The target is a DUF7674 domain-containing protein from Flavobacterium: MKNQVKSSCAKAVQFAEITKSLIRKGNIIRVKKCLGIAEQLLITGNAETKNVITNIYLFSVSTFITIRNCSISNLFPQTLHKEYIKHINPSGV

The starting antibody Fv, numbered sequentially along each chain: VH: QVQLVQSGAEVKKPGASVKVSCKASGYTFTDYDIHWVRQAPGQGLEWMGYINPKNGKTKYNEKFKGKATMTSDTSASTAYMELSSLRSDDTAVYYCARRTPFVHRLDYWGQGTTVTVSS VL: DIVMTQSPSTLSASVGDRVTITCKASQSISEFLAWYQQKPGKAPKLLISDASSLESGVPSRFSGSGSGTEFTLTISSLQPDDFATYFCQQMEKGKITFGQGTKLEIK

All structures and outcomes here are computed rather than measured, so real binding may differ.

Heavy-chain N52 hydrogen-bonds to target N74, and light-chain D50 forms salt bridges with target R24 and R68. If we make the swaps N52D and D50L, does predicted binding suffer?

Prediction: Yes, badly. The model cannot place the antibody with confidence, perhaps because leucine leaves the arginines without a negative partner. The starting design remains the template, our best so far, until something beats it.

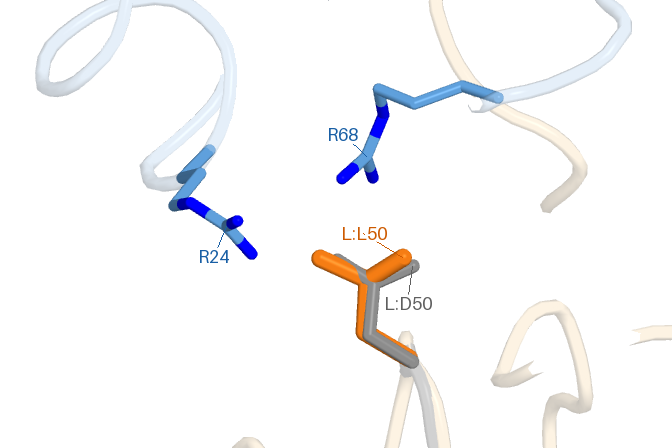
Light-chain D50L overlaid on the template's pose, with the old side chain gray, the new one orange and target R24 and R68 blue. Throughout, dashed lines are the polar contacts of just the one model drawn; only those that persist from model to model count as bonds in the text.

Heavy-chain D31 rests against target K32 and L75, forming a salt bridge with the lysine. True or false: combining D31W with heavy-chain N52I and light-chain D50G weakens predicted binding?

Prediction: True, by a wide margin. No reliable complex emerges. Removing acids that face positively charged target residues is a plausible cause.

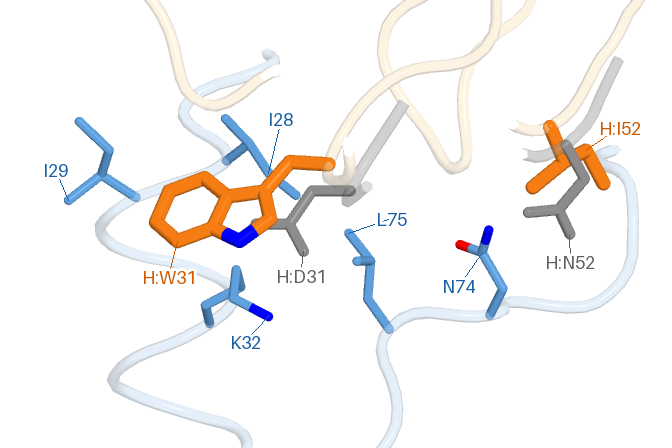
Heavy-chain D31W and N52I near target K32, N74 and L75.

Heavy-chain R99 hydrogen-bonds to target S71, heavy-chain P101 lies against target I28 and L75, and light-chain E92 grazes target N69. How does modelled binding shift, if at all, with R99G, P101D and E92D?

Prediction: It shifts sharply downward, and the docking becomes uncertain. Aspartate puts a charge beside hydrophobic side chains, while losing proline and adding glycine may loosen the CDR-H3 loop.

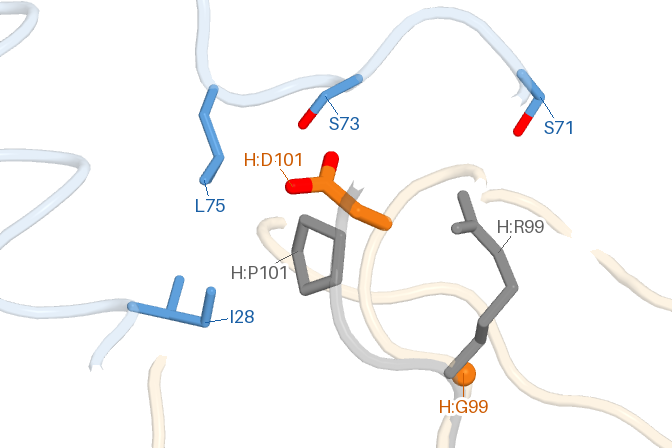
Heavy-chain P101D and R99G overlaid on the template's pose, with target I28, S71 and L75.

Heavy-chain F102 nestles among target I23, L35, I65, S73, L75 and F76. Would F102L, together with heavy-chain D31M and light-chain D50Q, improve our hit?

Prediction: No, it is a major setback, with no trustworthy pose. Leucine may underfill this largely hydrophobic pocket, though the other swaps also remove salt bridges.

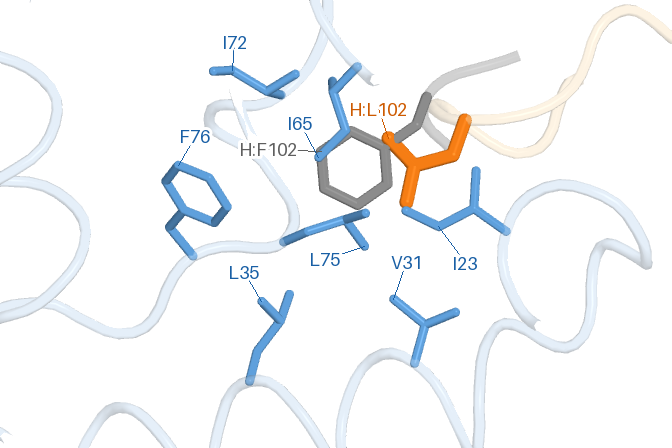
Heavy-chain F102L among target I23, L35, I65, L75 and F76.

Heavy-chain N52 and R99 supply hydrogen bonds to target N74 and S71, while P101 supplies nonpolar contact. Does the heavy-chain combination N52H, R99Q and P101M favour or disfavour predicted binding?

Prediction: It strongly disfavours it. The antibody's position is unresolved. Methionine is still hydrophobic, so proline's rigid shape may matter, but either polar swap could also be responsible.

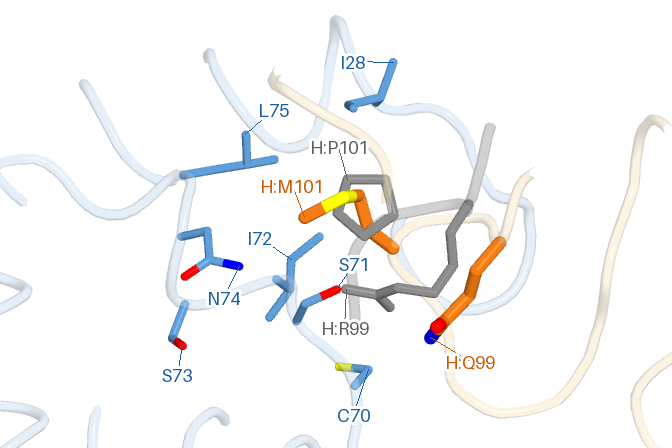
Heavy-chain P101M and R99Q near target I28, S71 and L75.

Heavy-chain H104 touches target R68 and C70 and hydrogen-bonds to the R68 backbone. Light-chain F32 leans on target I67 and R68. Does modelled binding suffer with H104L, F32Y and light-chain E92I?

Prediction: Yes, severely. The model finds no convincing arrangement. Reshaping two neighbours of target R68 at once may spoil the fit around it.

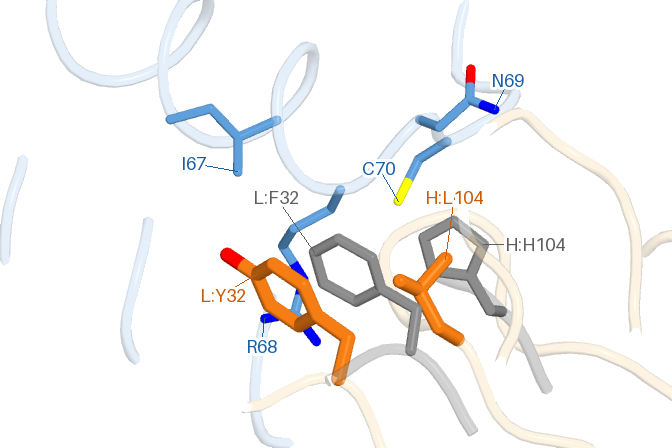
Heavy-chain H104L and light-chain F32Y with target I67, R68, N69 and C70.

Heavy-chain K54 lies along target N74 and hydrogen-bonds to its backbone. True or false: a design with heavy-chain K54T, P101T and F102N is expected to bind less tightly than the template?

Prediction: True, far less tightly. There is no dependable structure to inspect, but small, polar asparagine seems a poor match for the greasy pocket that phenylalanine occupies.

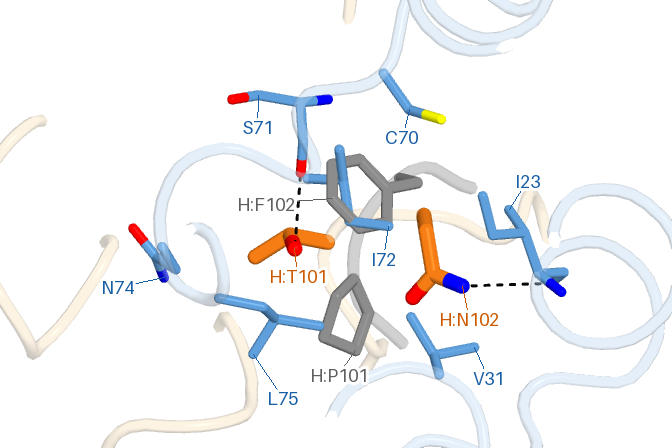
Heavy-chain F102N and P101T near target I23, V31, I72 and L75.

Heavy-chain V103 only brushes target I23, R68 and C70. How does predicted binding shift with V103L, plus heavy-chain K54Y beside target N74 and light-chain E92T beside target N69?

Prediction: It shifts upward, and this design becomes the template. Heavy-chain L103 now presses against target I23, R24 and R68. Heavy-chain Y54 keeps contact with target N74 without the hydrogen bond, and light-chain T92 still just grazes target N69. Elsewhere, heavy-chain N52 loses its hydrogen bond and F102 its contact with target L35. Leucine's longer reach may outweigh those losses, although no swap is tested alone.

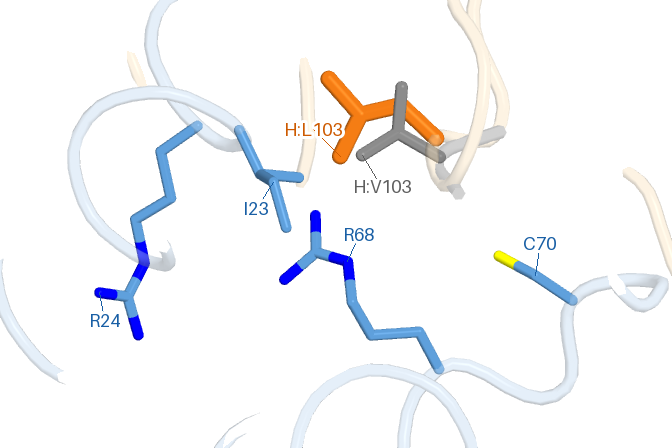
Heavy-chain V103L with target I23, R24, R68 and C70.

In this template, heavy-chain R105 skims target R24, K25 and G26. Would R105W, along with P101G and L103Y at packing positions in the same loop, improve our hit?

Prediction: No, it is a large step back, leaving the binding mode unclear. Glycine may make the loop too flexible, and tyrosine may be too bulky where leucine fits.

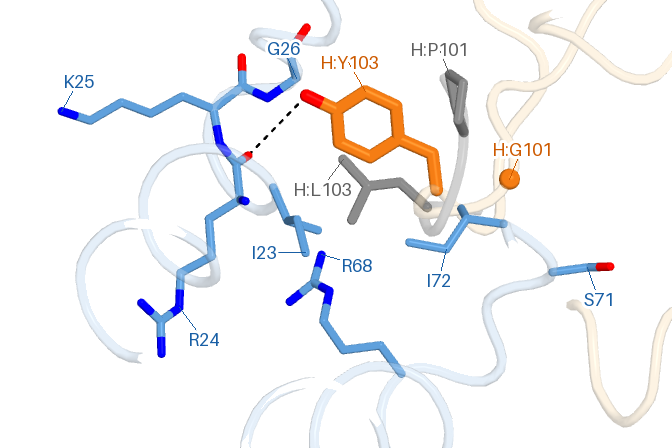
Heavy-chain L103Y and P101G near target I23, R24, R68 and I72.

Heavy-chain T100 sits against target I28, and heavy-chain L103 against target I23, R24 and R68. Do T100F and L103W favour or disfavour modelled binding?

Prediction: They heavily disfavour it. No credible docking results, possibly because two large rings crowd a loop already close to the target.

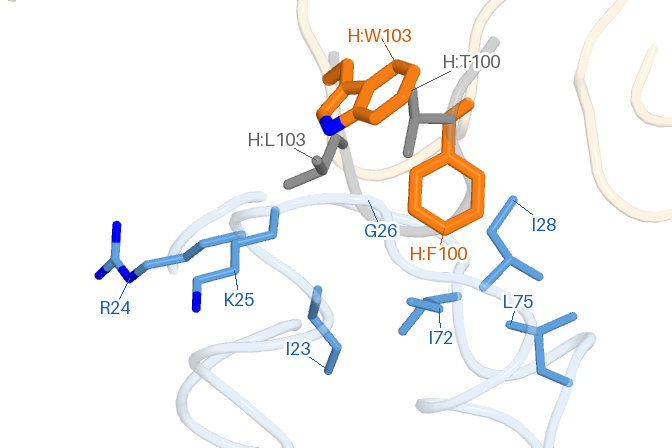
Heavy-chain L103W and T100F near target I23, R24 and I28.

Neither heavy-chain R99 nor light-chain E55 touches the target consistently in the current template. If we make R99K and E55Q, does predicted binding suffer?

Prediction: No, it improves, and both swaps join the template. Neither new residue makes a lasting contact. Heavy-chain H104 shifts its packing from target R68 to N69, and light-chain F32 loses touch with target I67. These contacts do not explain the gain.

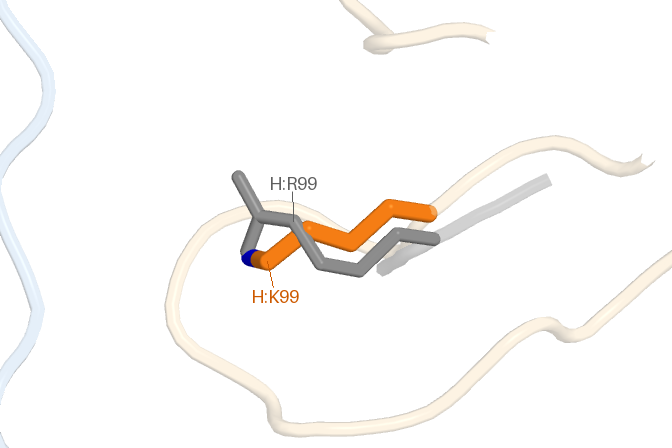
Heavy-chain R99K, with no target residue close enough to draw.

Heavy-chain H104 now touches target N69 while still hydrogen-bonding to the R68 backbone. Heavy-chain R105 brushes target K25 and G26, and light-chain S53 has no consistent partner. True or false: H104P, R105Y and S53G together weaken predicted binding?

Prediction: False; they tighten it, and all three enter the template. Heavy-chain P104 settles against target R68 and C70, while the other new residues make no regular contact. Heavy-chain F102 regains target L35 and light-chain F32 regains target I67. In exchange, F102 loses a backbone hydrogen bond to target R68, and heavy-chain T100 leaves target I28. Proline may hold the loop in a favourable shape, but its contribution is not isolated.

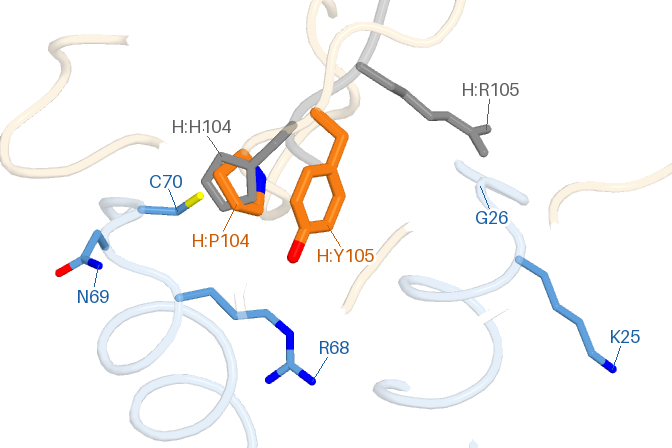
Heavy-chain H104P and R105Y with target K25, G26, R68, N69 and C70.

On the heavy chain, D31 still pairs with target K32, Y54 rests on target N74, and L103 now meets target I23, R24 and F64. Which way, if any, does modelled binding move with D31K, Y54A and L103F?

Prediction: Steeply downward, with no well-defined complex. Lysine probably repels target K32, alanine offers less surface, and phenylalanine may not fit leucine's space.

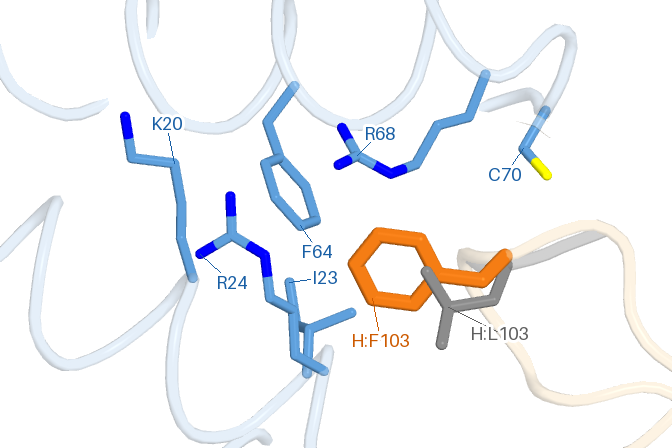
Heavy-chain L103F overlaid on the template's pose, with target I23, R24, F64 and R68.

Light-chain D50 retains its salt bridge to target R68, and heavy-chain K99 just reaches target C70. Would D50N and K99Q, together with heavy-chain Y54N, improve our hit?

Prediction: No, the design fares far worse and cannot be placed reliably. Asparagine keeps aspartate's size without its charge, suggesting that the salt bridge matters, though the other swaps may contribute.

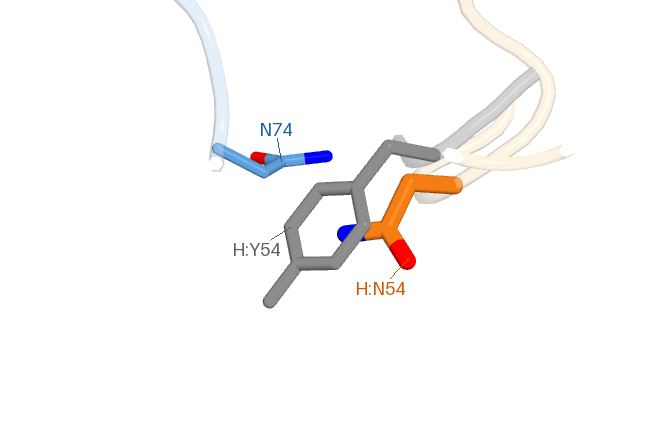
Heavy-chain Y54N beside target N74.

Heavy-chain L103 and P104 together cover target I23, R24, F64, R68 and C70. Do L103E and P104Y favour or disfavour predicted binding?

Prediction: They disfavour it greatly, and the pose is again in doubt. Despite the nearby arginines, glutamate may sit poorly against target I23 and F64, while tyrosine adds bulk and removes proline's constraint.

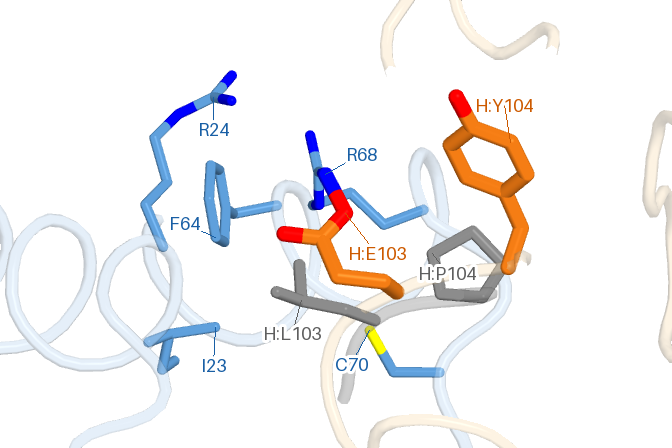
Heavy-chain L103E and P104Y with target I23, R24, F64, R68 and C70.

The best design carries heavy-chain K54Y, R99K, V103L, H104P and R105Y, with light-chain S53G, E55Q and E92T. Its interface is modelled with confidence, and it is predicted to bind far better than the start.

Its sequence: VH: QVQLVQSGAEVKKPGASVKVSCKASGYTFTDYDIHWVRQAPGQGLEWMGYINPYNGKTKYNEKFKGKATMTSDTSASTAYMELSSLRSDDTAVYYCARKTPFLPYLDYWGQGTTVTVSS VL: DIVMTQSPSTLSASVGDRVTITCKASQSISEFLAWYQQKPGKAPKLLISDASGLQSGVPSRFSGSGSGTEFTLTISSLQPDDFATYFCQQMTKGKITFGQGTKLEIK

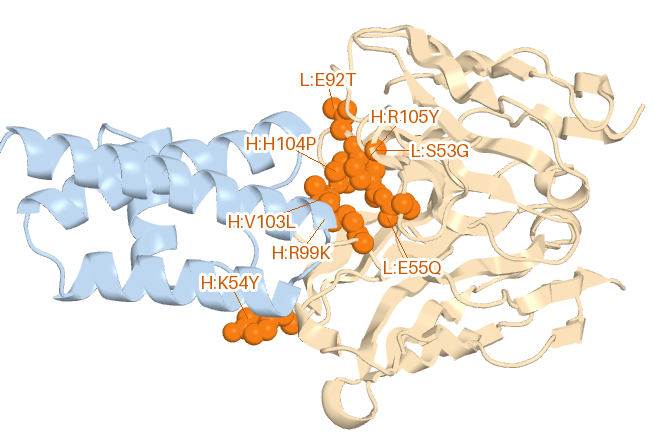
The final complex, with the target pale blue, the binder pale orange and side chains that differ from the start as orange spheres.

What does this target want? Every design changes several residues, so lessons about single positions are inferences. The predictions favour a hydrophobic, probably stiff heavy-chain CDR-H3: P101 against target I28 and L75, aromatic F102 in the pocket lined by target I23, L35, I65, L75 and F76, medium-sized aliphatic L103 beside target I23, R24 and F64, and compact P104 against target R68 and C70.

Around that core, they favour acids at heavy-chain 31 and light-chain 50, facing target K32 and R68. Aromatic rings line the rim, with heavy-chain Y32 on target I28, heavy-chain Y54 on target N74, and light-chain F32 on target I67 and R68. Light-chain M91 adds contact with target C70 and a backbone hydrogen bond to target N69.

The predictions argue against removing either acid, replacing heavy-chain P101, shrinking heavy-chain F102, or putting an aromatic ring or a negative charge at heavy-chain 103.